User: A glycine sits in a helix of this target, the Hemophilus-specific protein from Actinobacillus, with a minibinder's aromatic rings lying against it.

The target sequence is MNANTTRKEKLGSYLLTSRNGFSELDGMRELGITSGRNEINELEAITQTEFIRIQEHNQNGGTHFRYFLADKTQAERLITFLNGKAVSRNAAIPYPPTVAESVLNQLAAPTQAQLQHKVRKPVKGV

The starting binder is NPNYLPFSIQFMFIQDEKDGKPKAVTKNGEATIKVTDDDIKLEGTATEEEKKKIKKFIKEFKKQ

In silico complex, binder last:
């Protein structure tokens, strides 16, 4: 992991390579991010696509989201962004074609049980 | 719109295995990419329109 990568880049890479998407609980333990919702919103704008949101329950009765890439097109846009960020700072690209092909062929998808809890993107401030 | 990225152009980034230099592959060709302090230079067979759009994308990615 390059120390110069942003939290948004770390989250993007996690979404591409994890086997079960990104839960908001994973953000604290694995990426050092307290919520991840700002980074998620920014990545959605960057890829021009909403992630799949699965509502899950915390142990204390609250809720959080688990996010999956919506499709291969969104994943390709995310790879282009991550590679472009690296190019913009003269760093090696993280997803050259062979790596990108492998990642795209192994994208995590929600299970049918998870899809029963799919929700729409919430409206903030209301 | 500061968060807009123009993904209407189809291209992908690759890394040249021989020299490690980044390239963009486009519909009409390729461009080797060199980032300097003040600009992003693209050289290759991609059209000038494609090179301009790729440069704009990289500048916008840098802001993100």
């Amino acid at each position: 992991m390059n120390a110069n990568t942003t939290r948004k880049e770390k989250l993007g890479s996690y979404l591409l390579t994890s086997r079960n998407g990104f839960s908001e609980l994973d953000g604290m333990r694995e990426l050092g991010i307290t919520s991840g919702r700002n980074e998620i919103n920014e990545l959605e704008a960057i890829t021009q696509t909403e992630f799949i949101r699965i509502q899950e329950h915390n142990q204390n009765g609250g809720t959080h989201f688990r996010y999956f890439l919506a499709d291969k097109t969104q994943a390709e846009r995310l790879i282009t962004f991550l590679n472009g960020k690296a190019v913009s700072r003269n760093a090696a690209i993280p997803y050259p074609p062979t790596v990108a092909e492998s990642v795209l062929n192994q994208l995590a998808a929600p299970t049918q049980a998870q899809l029963q809890h799919k929700v729409r993107k919430p409206v903030k401030g209301v | 719109n500061p968060n807009y990225l123009p993904f209407s152009i189809q291209f992908m980034f690759i890394q040249d295995e021989k020299d490690g230099k980044p390239k963009a592959v486009t519909k009409n060709g390729e461009a080797t990419i060199k980032v300097t302090d003040d600009d992003i230079k693209l050289e290759g067979t991609a059209t000038e329109e494609e090179k301009k759009k790729i440069k704009k994308f990289i500048k916008e990615f840098k802001k993100q």

How do they meet?

Model: Binder F13 and F61 cover that glycine, target G84. The binder's strands gather around target V87, while its loops reach target I46 and R77. All structures and binding effects here come from computation rather than experiment. Each variant is compared with the parent sequence, the best design up to that point.

User: Is I14→G in the binder likely to strengthen binding?

Model: No, it is predicted to be neutral. In the binder's first strand, I14 rests against target P97, whereas glycine only grazes P97 and I93. Binder Q15 also loses target A92 and its hydrogen bond to I93, so this edge seems forgiving.

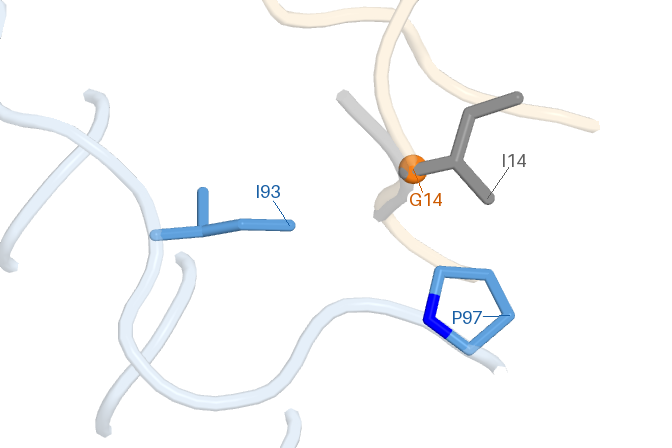
I14→G near target I93 and P97, with the old side chain gray, the new one orange and target residues blue. Here and below, any dashes link polar atoms that lie close in one sampled model; a bond that most other predictions lack is treated as absent in the text.

User: Is the K62→H variant a stronger binder?

Model: No, it is predicted to be weaker. K62, in the binder's helix, lies against target S88. The variant has no reliable pose, so it is only a guess that a rigid ring fits less well than flexible lysine.

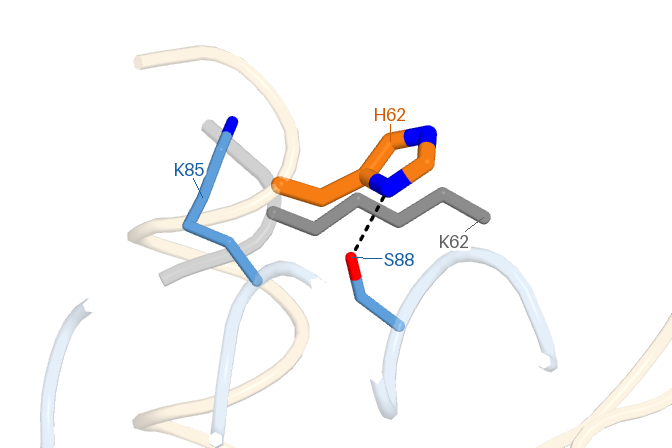
K62→H near target K85 and S88.

User: How would L5→Q with Q64→N change the interaction?

Model: They are expected to weaken it. Binder loop position 5 gives up target I46 and a backbone hydrogen bond to Q48. The shorter N64 keeps its backbone bond to target K8 and its contact with F81, but also leaves I46. Uncovering that hydrophobic residue may matter, though neither mutation can be singled out.

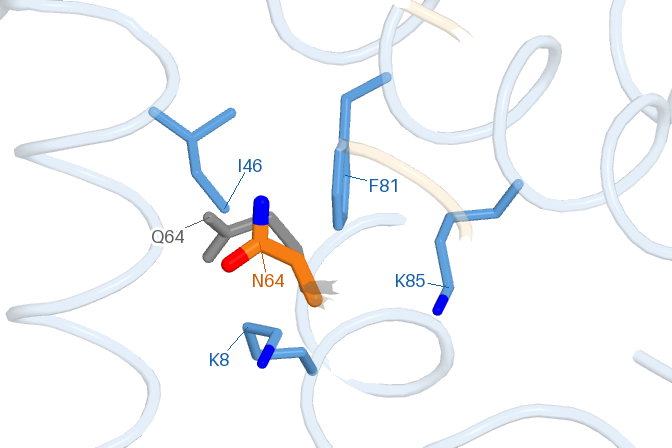
Q64→N near target K8, I46 and F81.

User: Is binding enhanced by Q64→R?

Model: No, predicted binding is essentially unaltered. Arginine at the binder's end keeps target I46 but loses F81. The hydrogen bond to target K8 survives, plausibly because it uses the binder's backbone.

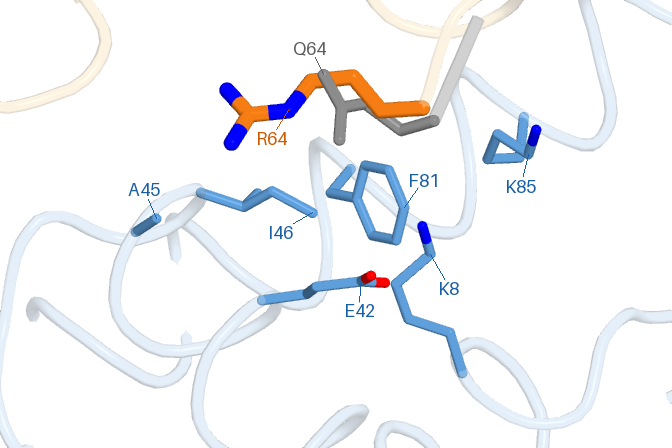
Q64→R near target K8, I46 and F81.

User: True or false: F13→T with I33→V would cost some binding.

Model: True, a loss is predicted. Binder F13 spans target T80, N83, G84 and V87, while threonine only brushes T80. In the third strand, V33 still meets target V87. The pose shifts, bringing binder I9 and Q10 against target R77. Losing the broad ring is a plausible cause, although both mutations could contribute.

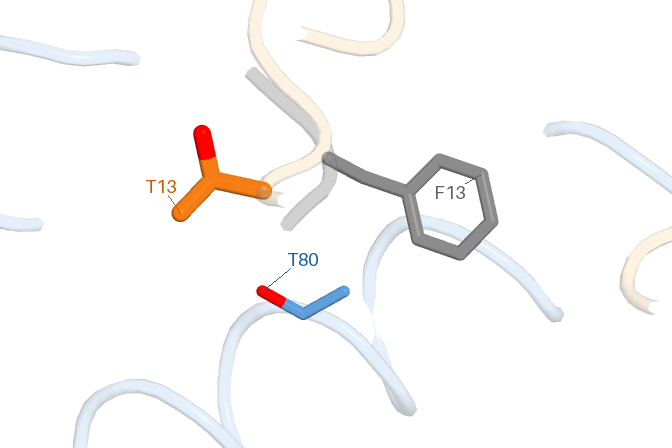
F13→T near target T80, with the old binder laid onto the new pose.

User: Is F11→Q with Q15→H likely to strengthen binding?

Model: No, the pair is predicted to weaken it. Binder F11 is a loop residue without lasting target contact, while Q15 touches target A92 and I93 and hydrogen-bonds to the I93 backbone. The variant cannot be placed confidently, leaving the cause open.

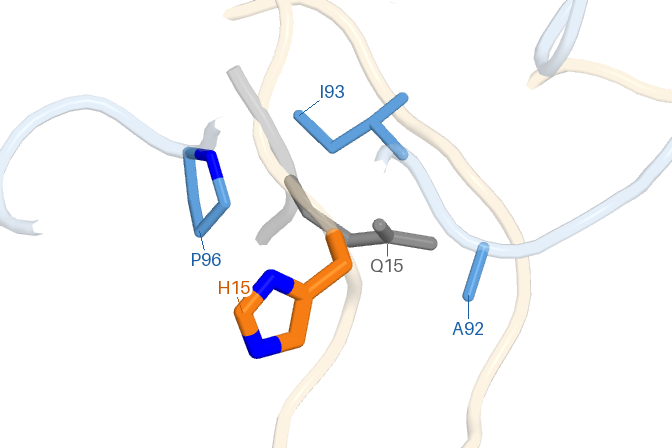
Q15→H near target A92, I93 and P96.

User: Is the variant with N3→W and I58→Y a stronger binder?

Model: No, it is predicted to be far weaker. Binder loop residue N3 has no stable contact, but helical I58 sits against target V87 and S88. Tyrosine may be too bulky there, though no dependable pose supports this and the tryptophan could share the blame.

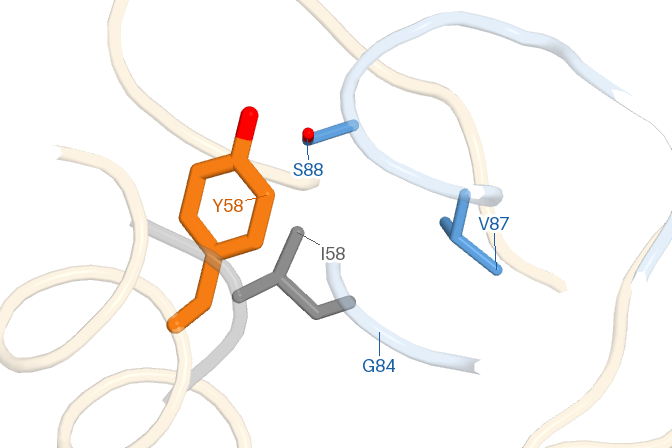
I58→Y near target G84, V87 and S88.

User: How would F61→K change the interaction?

Model: It is expected to weaken it. From the binder's helix, F61 covers target T80, F81 and G84. Lysine keeps F81, G84 and the backbone bond to target K85, but leaves T80, and binder F7 loses target R77 and T80. A flat ring probably suits the surface that glycine leaves open better than a charged chain does.

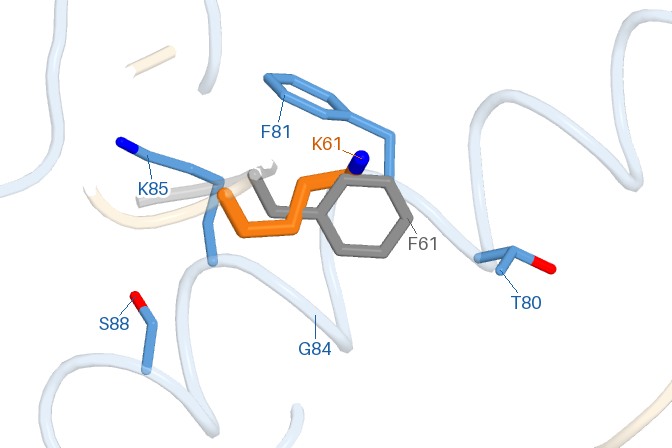
F61→K near target T80, F81, G84 and K85.

User: Is binding enhanced by Q15→R with P22→V?

Model: No, modelled binding stays about the same. Arginine loses target A92 and the hydrogen bond to I93, which it merely skims. In the binder's second strand, valine meets target V87 as proline does. That hydrogen bond again looks dispensable.

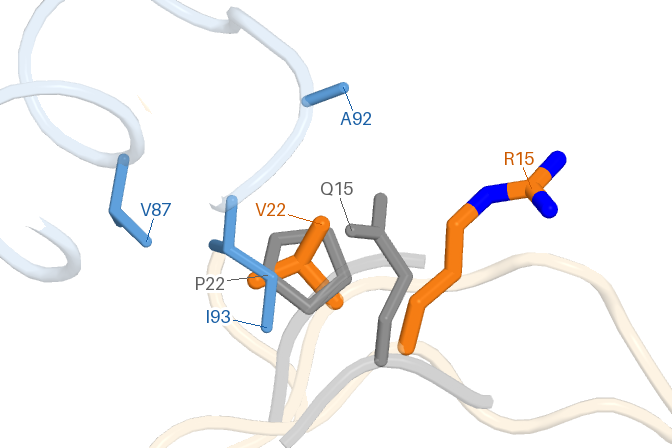
Q15→R and P22→V near target V87, A92 and I93.

User: True or false: F7→M with F11→W would cost some binding.

Model: True, computed binding drops. Binder loop residue F7 touches target I46, R77 and T80; methionine keeps R77 and trades the others for Q48. W11, like F11, makes no lasting contact. Binder F61 also leaves target T80, so poorer coverage there may matter, but the mutations' effects cannot be separated.

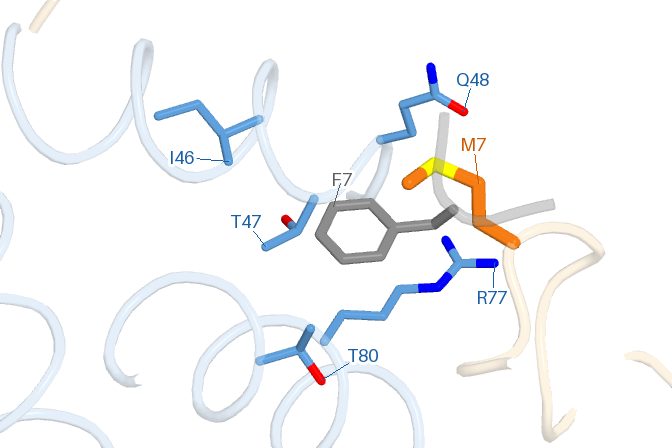
F7→M near target I46, Q48, R77 and T80.

User: Is F11→K alone likely to strengthen binding?

Model: No, it is predicted to weaken it. Neither residue steadily touches the target, yet binder F7 loses target R77 and T80, and binder L5 loses its bond to target Q48. The phenylalanine may help shape the loop that presents them.

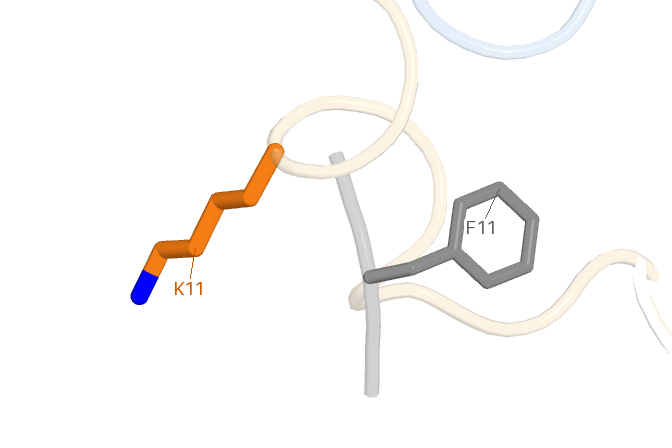
F11→K, with the old binder laid onto the new pose and no target residue close enough to draw.

User: Is the variant with F7→L and F13→W a stronger binder?

Model: No, it is modelled as weaker. Both original rings border target T80, and binder F13 also covers target G84. The replacements remain hydrophobic, which hints that shape matters, but with paired mutations and an uncertain pose the reason is unresolved.

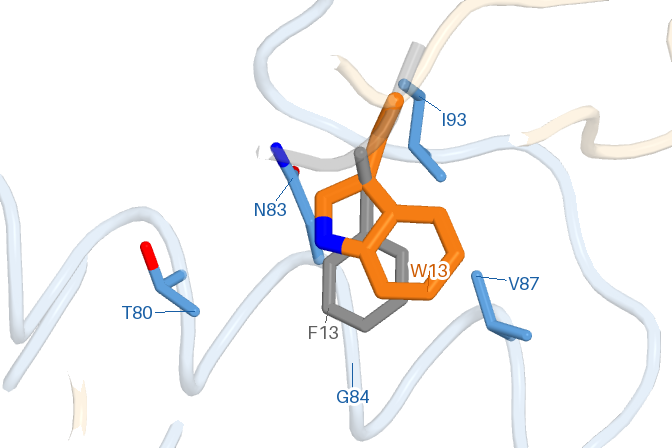
F13→W near target T80, N83, G84 and V87.

User: How would F61→E change the interaction?

Model: It is predicted to weaken it. Glutamate touches target F81 and K85 but leaves T80 and G84, and binder F7 again loses target R77 and T80. With either charge faring worse, this spot seems to prefer a broad nonpolar side chain.

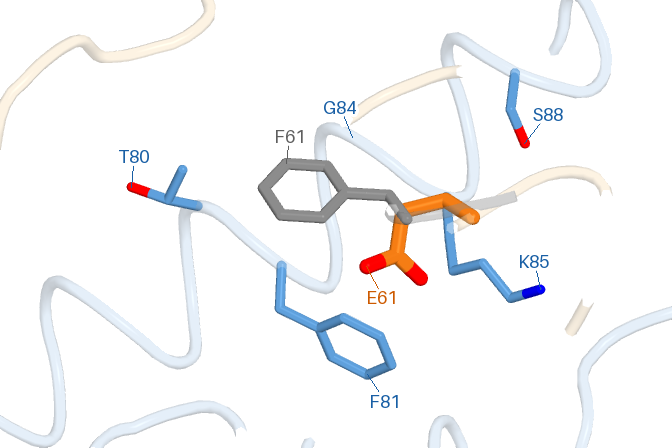
F61→E near target T80, F81, G84 and K85.

User: Is binding enhanced by F13→V?

Model: No, predicted binding is greatly diminished, and no trustworthy pose emerges. Valine is hydrophobic but presumably too short to reach along the target helix from T80 to V87 as phenylalanine does. Here the loss traces to binder position 13 alone.

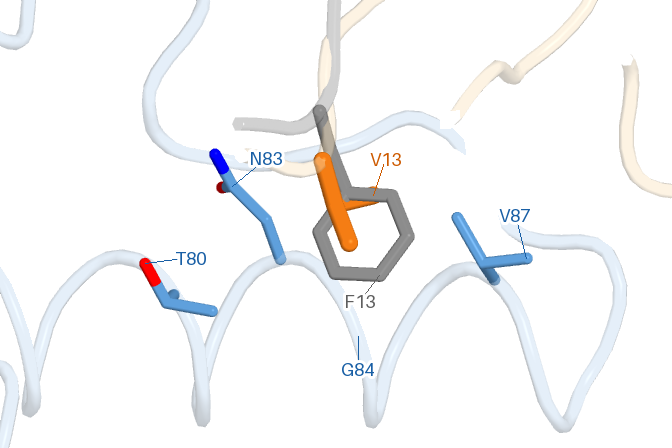
F13→V near target T80, N83, G84 and V87.

User: True or false: L5→F would cost some binding.

Model: False, binding is expected to be retained. Binder L5 touches target I46 and bonds through its backbone to Q48, while phenylalanine holds neither contact. They apparently contribute little on their own. The starting binder remains the parent sequence.

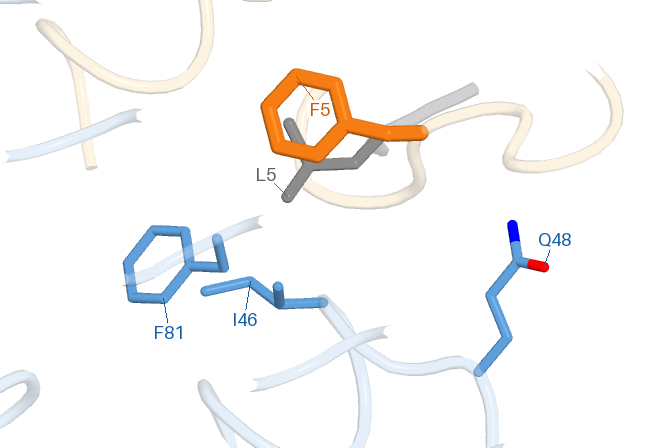
L5→F near target I46, Q48 and F81.

User: Is I14→V with P22→L likely to strengthen binding?

Model: Yes, a gain is predicted. V14 preserves the contact with target P97, while L22 keeps target V87 and also reaches N90, although binder V35 loses target V87. Leucine's longer reach is a plausible explanation, but neither mutation is isolated. Both enter the parent sequence.

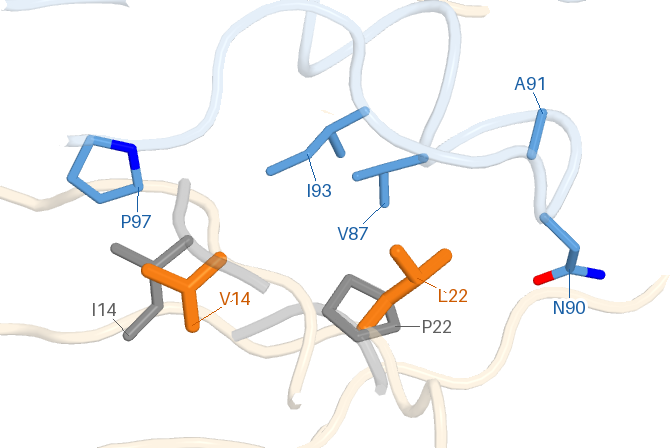
P22→L and I14→V near target V87, N90 and P97.

User: Is the K53→E variant a stronger binder?

Model: Yes, it is predicted to be stronger. Neither side chain at this binder helix position steadily meets the target, so contacts do not explain the gain. The charge reversal might suit the target's net positive charge or stabilize the binder. E53 is carried forward.

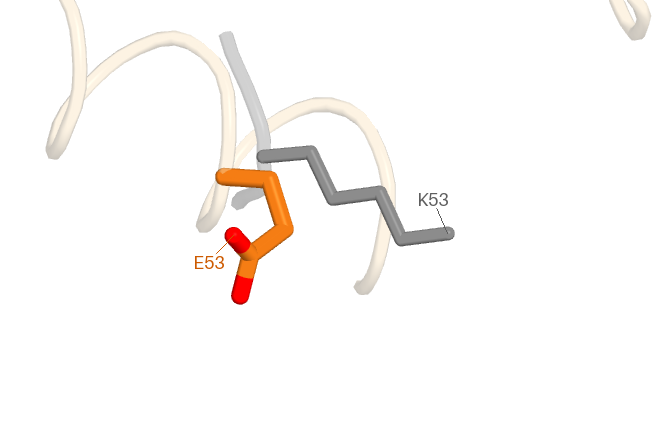
K53→E, with no target residue close enough to draw.

User: How would L22→I with V35→P change the interaction?

Model: They are expected to weaken it greatly. Isoleucine keeps target V87 but loses N90. Binder V35, which in this parent sequence touches target V87 and S88, meets only N90 as proline. Proline lacks a backbone amide hydrogen and may distort the third strand, though either mutation could be responsible.

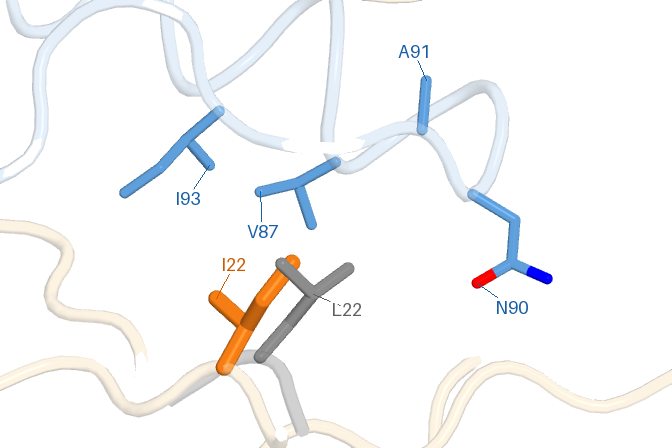
L22→I near target V87 and N90.

User: Is binding enhanced by F57→L?

Model: Yes, predicted binding is enhanced. In the binder's helix, F57 has no lasting target contact, and leucine only grazes target T80, while binder Y4 loses a contact with target Q48. That hardly explains the gain; perhaps leucine fits better within the binder. L57 is kept.

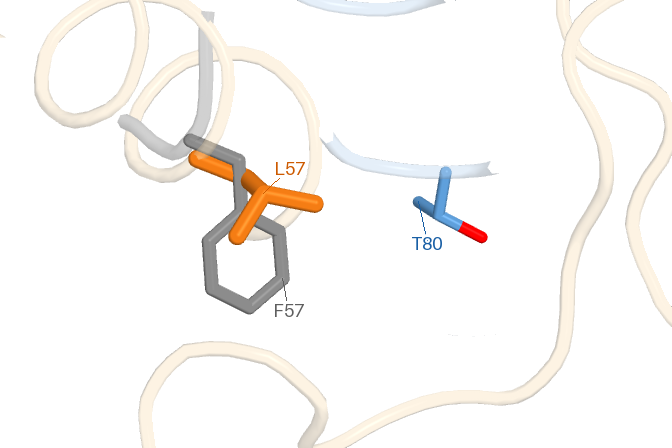
F57→L near target T80.

User: Which design comes out best overall?

Model: The one carrying I14→V, P22→L, K53→E and F57→L. It is predicted to bind far better than the start, with a confidently modelled interface.

Its sequence is NPNYLPFSIQFMFVQDEKDGKLKAVTKNGEATIKVTDDDIKLEGTATEEEKKEIKKLIKEFKKQ

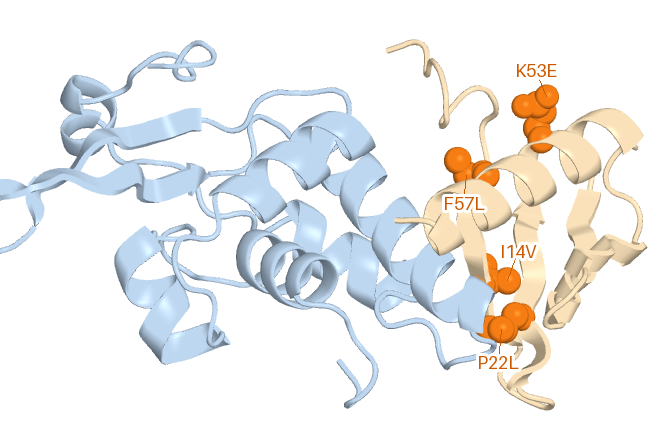
The final complex, with the target pale blue, the binder pale orange and side chains that differ from the start as orange spheres.

User: What does this target want from a binder?

Model: The predictions favor nonpolar coverage of the target helix from T80 to S88. Phenylalanines at binder positions 13 and 61 carry the center over target G84, with binder I33, V35 and I58 around target V87 and S88. They also favor keeping binder F7 against target R77 and T80, along with binder F11 and K62. The gains come from binder L22 paired with V14, and from E53 and L57, which have little or no direct contact.

Binder positions 5, 14, 15 and 64 tolerate some change, even when a hydrogen bond is lost. The predictions argue against a small side chain at binder position 13, a charge at 61, lysine at 11 and histidine at 62. Tyrosine at 58 and proline at 35 also look best avoided, though that evidence comes only from paired mutations.